The target was a DUF4174 domain-containing protein from Pseudovibrio, and the sequence used may represent a single domain of it.

Target sequence: MPSKRTASWMIGLSALAVFATSSAVYADLSEFQWKNRLLLVFDDSKDAALLRTQRKIYDENQAEMKERNLLFFEVAKDRARVIGKPAPEMDAAKLRSLVSVESQEKQVVLIGKDGGVKHRREGVIEAPDLFAIIDAMPMRQIEMRSNDEIK

The starting binder was a miniprotein of 80 residues in four helices: QFFEQLKKMSKSQKEEILKELMEMYEMMKEVAKKNNNEAVKENLKEAKKLLEELQKMLKNGKVDPEKFAELIRKLFNIMF

In silico complex, binder last:
């Protein structure tokens, strides 16, 4: 059973999530809000070098990615999909608009559990740097303590 | 979206949200002491400033809906 404080905050987050699902754009991402962090990778190039390189980093560090609830989103041209989950087809143009990424622009965008953009860059984010960004979030520290209490 | 809905909330609803965020802040502060993470401690210092600003805003009785939502967005960006 979660602690009283954890249960109270989860109740408050549930109320916030109800308000968040009223928007059609946020409905596509709202199912992940307060559950997952998202790594969106935009690469329209034919060789897809940014997508392939960032995907390799994600796959090689799956335990650490899963521990941080991080999902990988591939966005190329008119296609968007989340890796490892059967998900509804997602609108790449809407995702680009949501995080202000132009067509042909290469970017890696980190979305926090609140749905906000936490970090972006035009190249690969190496695993240690990505983890350092996430682990600096106070919410991440709460998650780590909760896992220790369960053990 | 949630932040647009925040602008429409009553003063009492805004006070309740702030109370919940203050409770989460206190929990995060206690965990940060145990983990001794400098980046987290720095973020929590900024979160405290925003929480105090929000408290003053609600106490003064003149709440700008746009500013309230802006401060909550900044606070979420730091805490989560």
């Amino acid at each position: 059973m979660p602690s009283k404080r954890t249960a109270s905050w989860m109740i408050g987050l549930s109320a916030l999530a109800v308000f968040a699902t009223s928007s059609a754009v946020y409905a596509d991402l709202s199912e992940f809000q307060w559950k997952n962090r998202l790594l969106l990778v935009f690469d329209d190039s034919k060789d897809a070098a940014l997508l392939r390189t960032q995907r390799k980093i994600y796959d090689e560090n799956q335990a650490e990615m899963k521990e941080r609830n991080l999902l990988f989103f591939e966005v190329a041209k008119d296609r968007a999909r989340v890796i490892g989950k059967p998900a509804p087809e997602m609108d790449a143009a809407k995702l680009r608009s949501l995080v202000s990424v132009e067509s042909q622009e290469k970017q890696v965008v980190l979305i926090g559990k609140d749905g906000g953009v936490k970090h972006r860059r035009e190249g690969v984010i190496e695993a240690p740097d990505l983890f350092a960004i996430i682990d600096a979030m106070p919410m991440r520290q709460i998650e780590m303590r909760s896992n220790d209490e369960i053990k | 979206q949630f932040f647009e809905q925040l602008k429409k909330m009553s003063k009492s609803q805004k006070e309740e949200i702030l109370k919940e965020l203050m409770e989460m802040y206190e929990m995060m502060k206690e965990v940060a002491k145990k983990n001794n993470n400098e980046a987290v401690k720095e973020n929590l210092k900024e979160a405290k400033k925003l929480l105090e600003e929000l408290q003053k805003m609600l106490k003064n009785g003149k709440v700008d809906p746009e500013k309230f939502a802006e401060l909550i967005r900044k606070l979420f960006n730091i805490m989560f």

The site brought together a largely hydrophobic helical stretch near the target's N-terminus (R5, W9, L13, L16, F19), the loop residues W34 and D114, the strand residue K118, and a mostly helical segment from D135 to R145. At the outset, the binder's first helix lay against target L16 and F19, its second ran past R5, W9 and I142, its third met A136 and P138, and its C-terminal end reached W34, K118 and M139. All structures here were models, and every effect on binding was predicted by evaluating their interfaces, with nothing measured.

## Step 1: F2Y + Q5E

With F2Y + Q5E, predicted binding was essentially unchanged. In the binder's first helix, F2 had rested on target L16 and F19, and Q5 on F19. The more polar Y2 and E5 lay against target S23 and S22 instead, suggesting that this end of the binder could settle in more than one way. The starting design remained the current lead.

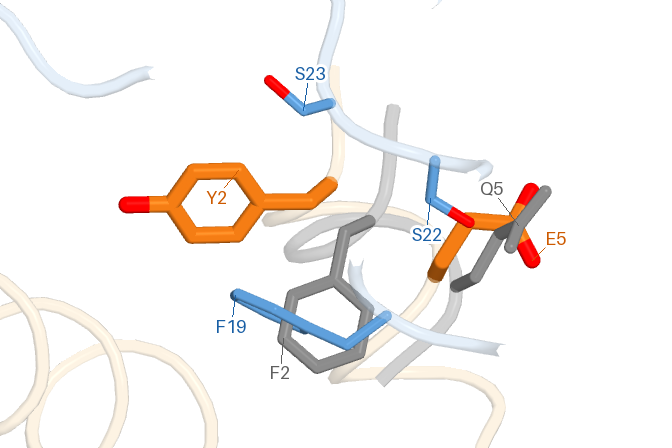
F2Y + Q5E near target F19, S22 and S23, with the old binder laid onto the new pose, old side chains in gray, new ones in orange and target residues in blue. Each close-up shows one of several predicted models, with close polar atoms joined by dashes; some don't hold up in repeat predictions, and the text doesn't count them.

## Step 2: Q1R + M28F

The replacements Q1R + M28F gave a poorer predicted binder and were dropped. At the N-terminus, Q1 had only grazed the target, whereas R1 lay on target A24. In the second helix, M28 had fitted against target P138, M139 and I142, and F28 kept P138 and I142 but missed M139. A rigid ring may have suited that surface less than a flexible methionine, although neither replacement was tested alone.

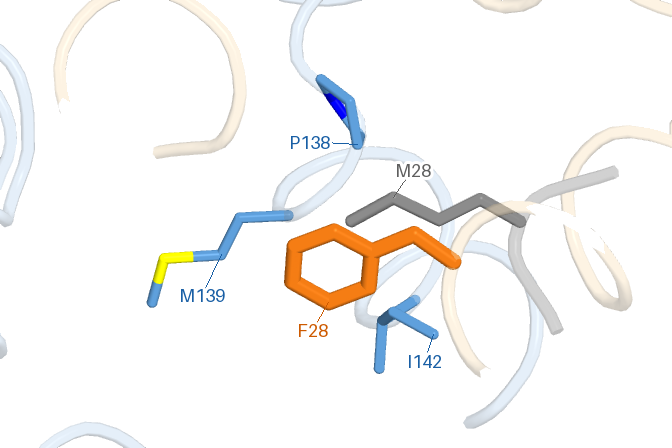
M28F with target P138, M139 and I142.

## Step 3: N35Y + F80E

The modelled interface deteriorated with N35Y + F80E. The binder's loop residue N35 had hydrogen-bonded to target Q141, while Y35 bonded to D135 and leaned on A132. The terminal F80 had nestled among target W9, W34, D114 and M139. E80 lost W9 and brought a negative charge close to D114, a plausible penalty. The whole pose also shifted, so the cause could not be pinned on one position, and the pair was discarded.

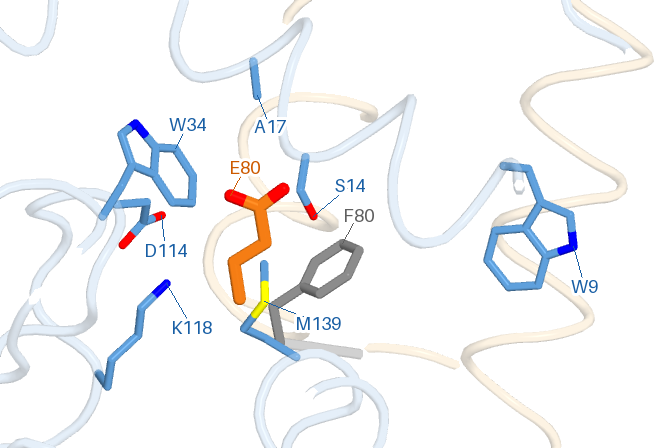
F80E among target W9, W34, D114, K118 and M139.

## Step 4: Q5R

Q5R left predicted binding about where it had been. The arginine gave up the glutamine's contact with target F19 and merely brushed V18, T21 and S22, none of which offered an opposite charge. Elsewhere, binder F76 picked up F19 and the backbone of binder F2 hydrogen-bonded to target S22, perhaps compensating. The current lead stayed as it was.

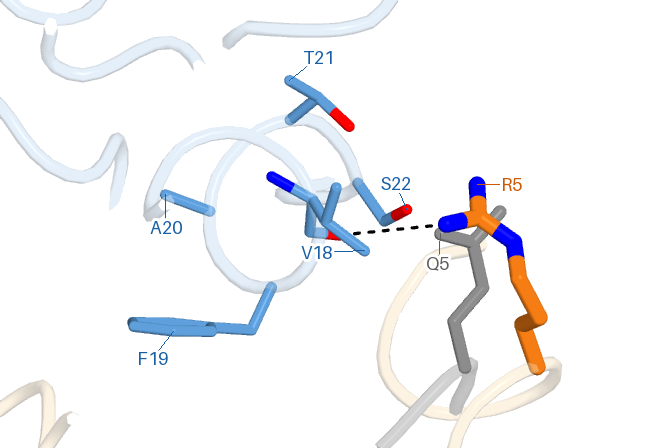
Q5R beside the target stretch from V18 to S22.

## Step 5: M24F

Predicted binding was reduced by M24F, which was not kept. M24, in the second helix, had lain against target W9, but the phenylalanine met I142 instead. Binder M28 lost target M139, and binder V40 and N43 both lost P138. The bulkier ring seemed to have disturbed its neighbours' fit while forfeiting the tryptophan.

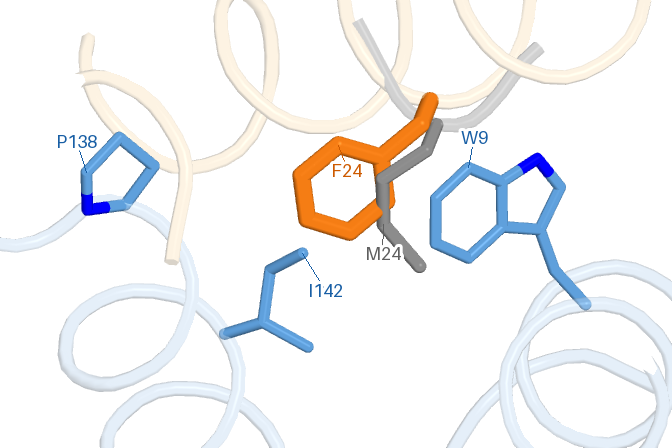
M24F with target W9, P138 and I142.

## Step 6: V31I

V31I was a poorer predicted binder, and the valine stayed. Both side chains sat in the second helix against target Q141, I142 and R145. Binder N37 gained a hydrogen bond to Q141, and binder N43 lost P138, as it also had without harm in step 1. The extra methyl group may have crowded the site, but the contacts gave no clear explanation.

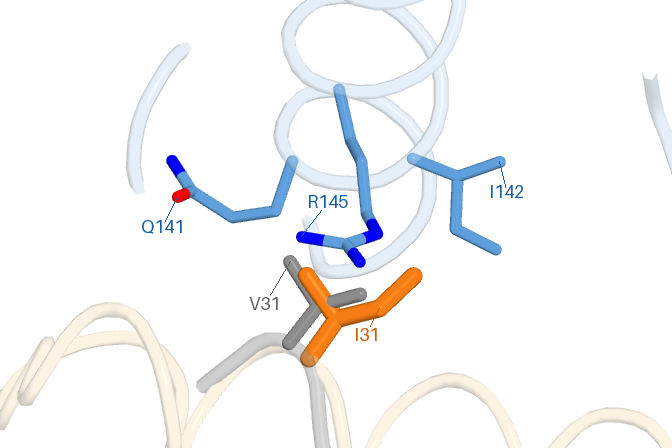
V31I against target Q141, I142 and R145.

## Step 7: E23G + I78N

With E23G + I78N, predicted binding fell sharply, and the pair was rejected. No reliable pose emerged, so there were no new contacts to compare. E23 in the second helix had made no consistent contact with the target, and I78 in the fourth had only skimmed target P138. Glycine favours helices poorly and asparagine is a poor substitute for a hydrophobic side chain, so the damage may have been to the binder's own fold.

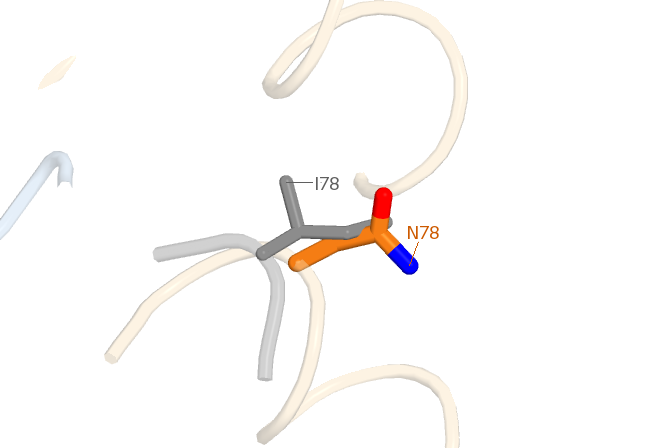
I78N, with no target residue near enough to be drawn.

## Step 8: V40E + F76N

V40E + F76N greatly reduced predicted binding and was set aside. The model could not place this variant with confidence. V40 in the third helix had covered target A136, P138 and Q141, and F76 in the fourth had rested on target W34. Putting a charge at one nonpolar contact and a small amide at the other could have weakened both, but their shares could not be separated.

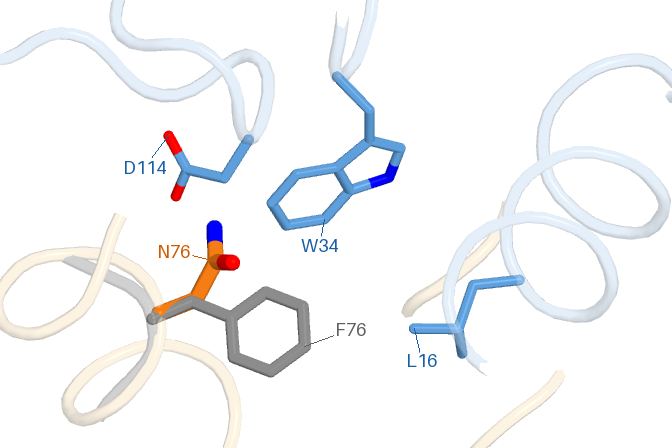
F76N near target L16, W34 and D114, with the variant laid onto the earlier design's pose.

## Step 9: I17L

The modelled interface was neither clearly better nor worse for I17L. In the second helix, I17 had had no persistent target partner, and L17 only just reached target L16, which binder F76 now also touched. This conservative exchange at the margin apparently mattered little, and the starting design was still the current lead.

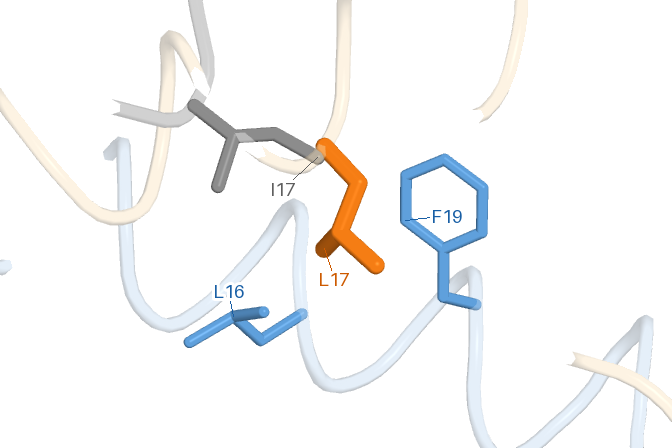
I17L near target L16 and F19.

## Step 10: M27E

M27E improved the modelled interface and became the current lead. M27, in the second helix, had made only packing contacts with target R5 and I142. The glutamate kept those, reached W9 and R145, and formed salt bridges with R5 and R145. Binder K34 also no longer sat close to the like-charged R145. The gain probably came from answering the target's arginines with an acid long enough to preserve the packing.

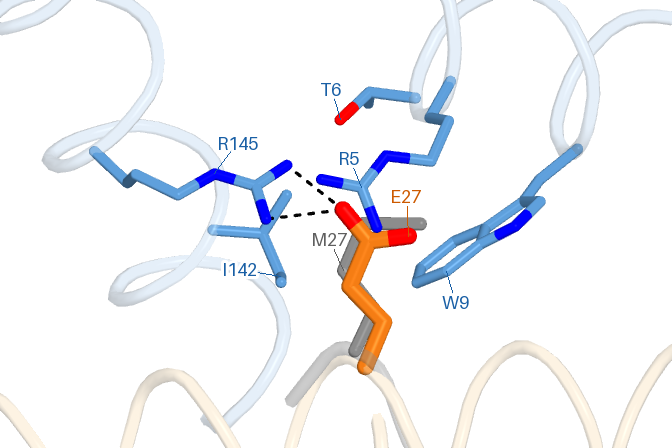
M27E among target R5, T6, W9, I142 and R145.

## Step 11: V40F

Adding V40F produced a better predicted binder, which took over as the current lead. F40 met the same target residues as the valine, A136, P138 and Q141. Around it, binder N37 gained a hydrogen bond to the backbone of target D135 and binder F80 reached L13, while binder M28 lost M139 and V31 lost I142. The benefit may have come from a small reseating of the binder, since position 40 itself found no new partner.

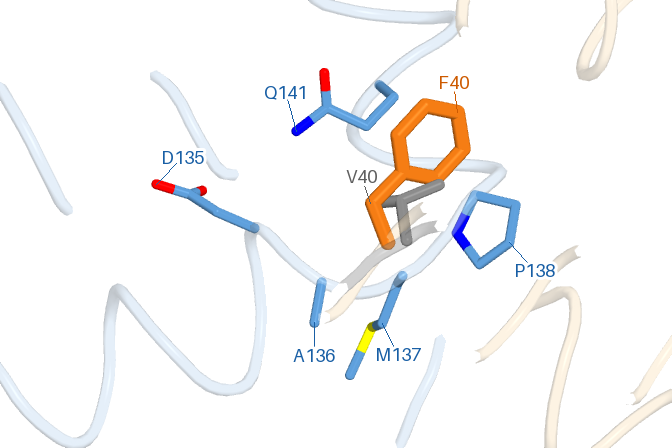
V40F against target D135, A136, M137, P138 and Q141.

## Step 12: M24L + V31P

The modelled interface deteriorated severely with M24L + V31P, and neither was retained. M24 had been touching target W9 and L13, whereas L24 touched W9 and I142. P31 kept the valine's contacts with target Q141 and R145, but binder E27 lost its packing against R145. Proline lacks the backbone NH that a helix needs, so distortion of the second helix was a likely, though unisolated, cause.

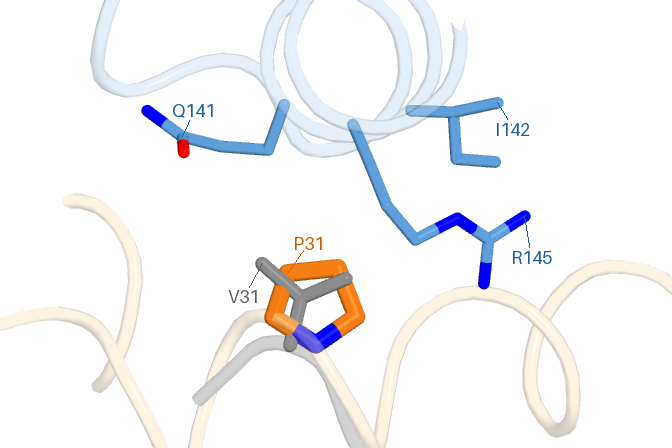
V31P with target Q141, I142 and R145.

## Step 13: I78L

I78L made no appreciable difference to predicted binding and was not adopted. Like the isoleucine, L78 had only glancing contact with target P138. Elsewhere, binder M28 gained target W9 and V31 regained I142, while binder F2 lost L16 and N77 lost its backbone hydrogen bond to K118. Either aliphatic side chain seemed adequate at this position.

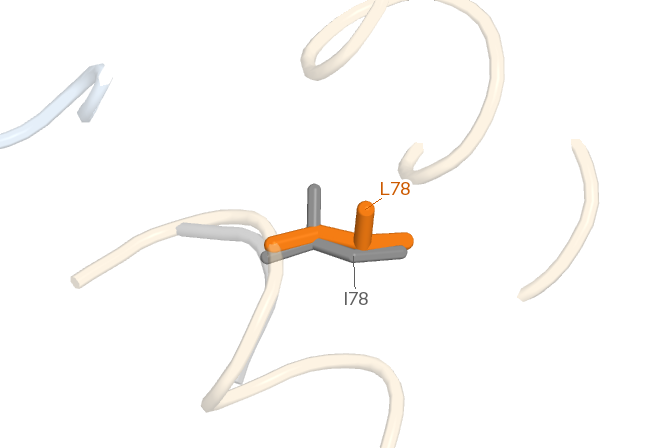
I78L, with no target residue within drawing range.

## Step 14: F2S + F80L

F2S + F80L gave a much poorer predicted binder, leaving the current lead in place. F2 had covered target L16, A17 and A20, while S2 lay by A20, T21 and S22 and hydrogen-bonded to the S22 backbone. L80 kept target W34, D114 and M139 but no longer reached W9 or L13. Both ends of the binder thus lost hydrophobic contact with the target's N-terminal stretch, and either loss could have contributed.

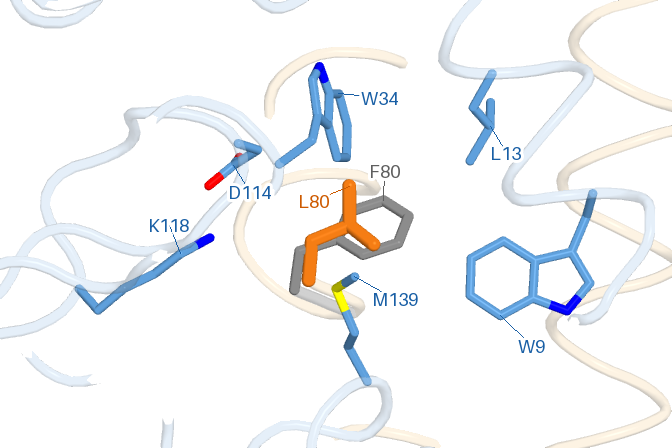
F80L among target W9, L13, W34, D114, K118 and M139.

## Step 15: E23D + F40N

Predicted binding improved with E23D + F40N, and both were carried into the current lead. Where E23 had found no lasting partner, the shorter D23 formed a salt bridge with target R5. N40 gave up the phenylalanine's contact with target P138, kept A136 and Q141, and added a hydrogen bond to the A136 backbone. Binder M28 and V31 also recovered target M139 and I142, respectively. Both new polar contacts were plausible contributors, and this step could not divide the credit.

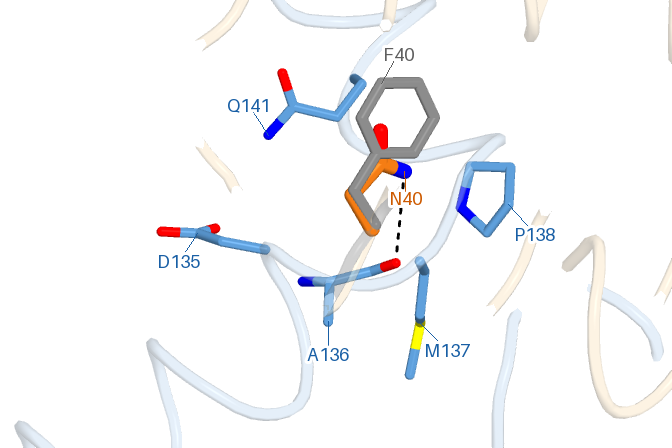
F40N against target D135, A136, M137, P138 and Q141.

## Step 16: N77D

After N77D, predicted binding stayed much the same, and the asparagine was kept. This fourth-helix position retained its backbone hydrogen bond to target K118, and the aspartate added a salt bridge to that lysine. It also came close to the acidic target D114, so attraction and repulsion may have cancelled.

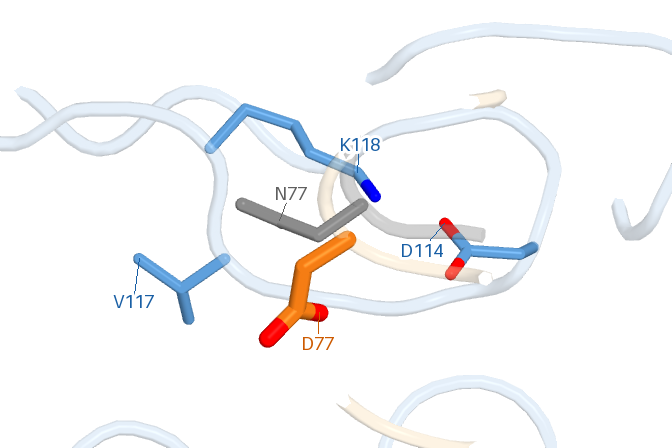
N77D beside target D114, V117 and K118.

## Step 17: N40V

N40V, a return to the starting residue, strongly reduced predicted binding, so N40 stayed. The valine regained target P138 but could not make the side-chain hydrogen bond to the A136 backbone, and binder N37 lost its bond to the D135 backbone. This single replacement showed that asparagine was favoured over valine with D23 present. The N37 bond had accompanied both F40 and N40, so part of their advantage may have lain in how they positioned the neighbouring binder loop.

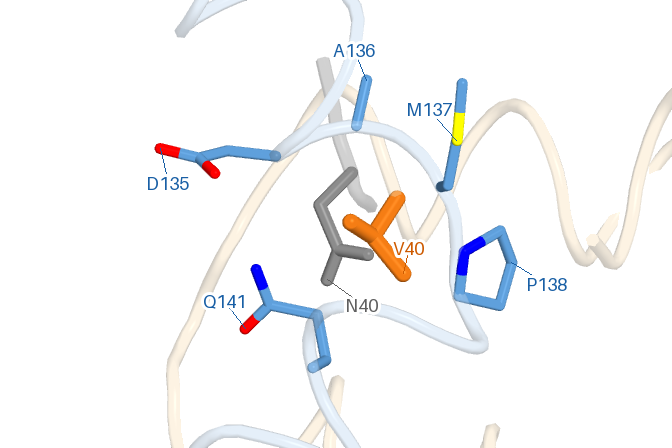
N40V against target D135, A136, M137, P138 and Q141.

## Step 18: Q1S + N43S

Q1S + N43S yielded a far poorer predicted binder and was not carried forward. Its pose was too uncertain for contacts to be read. Q1 had made only slight contact with target S23, whereas N43 in the third helix had hydrogen-bonded to the backbone of target A136 and rested on P138. A serine too short to fill that role was the likelier cause, though it was never tested alone.

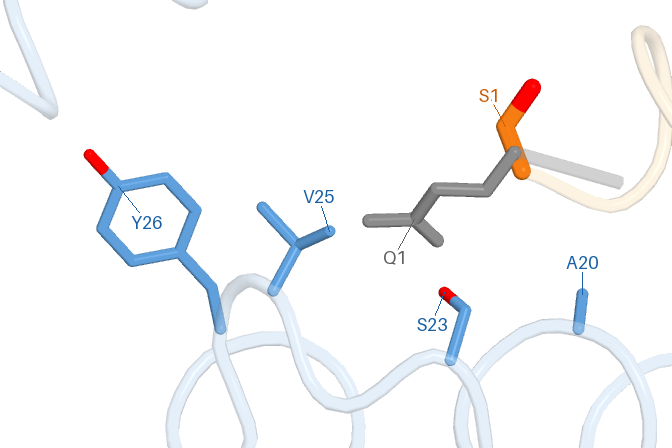
Q1S near target A20, S23, V25 and Y26, with the variant laid onto the earlier design's pose.

## What the target wanted

The best design overall came from step 15 and differed from the start by E23D + M27E + V40N. It was a far better predicted binder, with a confidently modelled interface.

Final sequence: QFFEQLKKMSKSQKEEILKELMDMYEEMKEVAKKNNNEANKENLKEAKKLLEELQKMLKNGKVDPEKFAELIRKLFNIMF

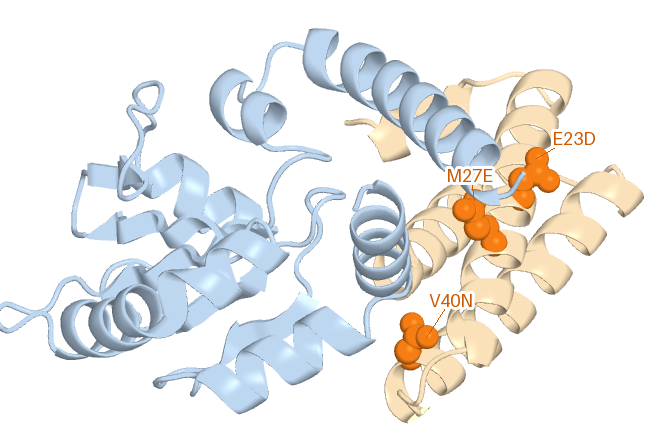
The final complex, with the target in pale blue, the binder in pale orange and the side chains that differ from the start as orange spheres.

The predictions favoured acids on the binder's second helix, facing the target's arginines. In the final model, D23 paired with target R5, while E27 paired with R145 and hydrogen-bonded to W9. They also favoured asparagines along the target's D135 to Q141 segment, where binder N37 bonded to the D135 backbone, N40 and N43 to the A136 backbone, and N35 to Q141. Of these acids and amides, only E27 and N40 were supported by single replacements.

Alongside those polar contacts, the models favoured flexible or compact hydrophobic side chains: binder M24 on target W9 and L13, M28 on W9, P138, M139 and I142, and V31 on Q141, I142 and R145. Binder F76 and F80 held target W34, F80 also reached L13 and M139, and F2 covered L16. The fourth helix added backbone hydrogen bonds to target K118 and M139. Binder positions 5, 17, 77 and 78 accepted some substitution without predicted gain.

The predictions argued against extra bulk at binder positions 24 and 31 and against valine at 40. An acid near target D114 brought no predicted benefit. With less certainty, because the replacements came in pairs, the models also disfavoured glycine or proline in the second helix, phenylalanine at 28, asparagine at 78, shortening N43, and giving up the aromatic rings at 2, 76 and 80.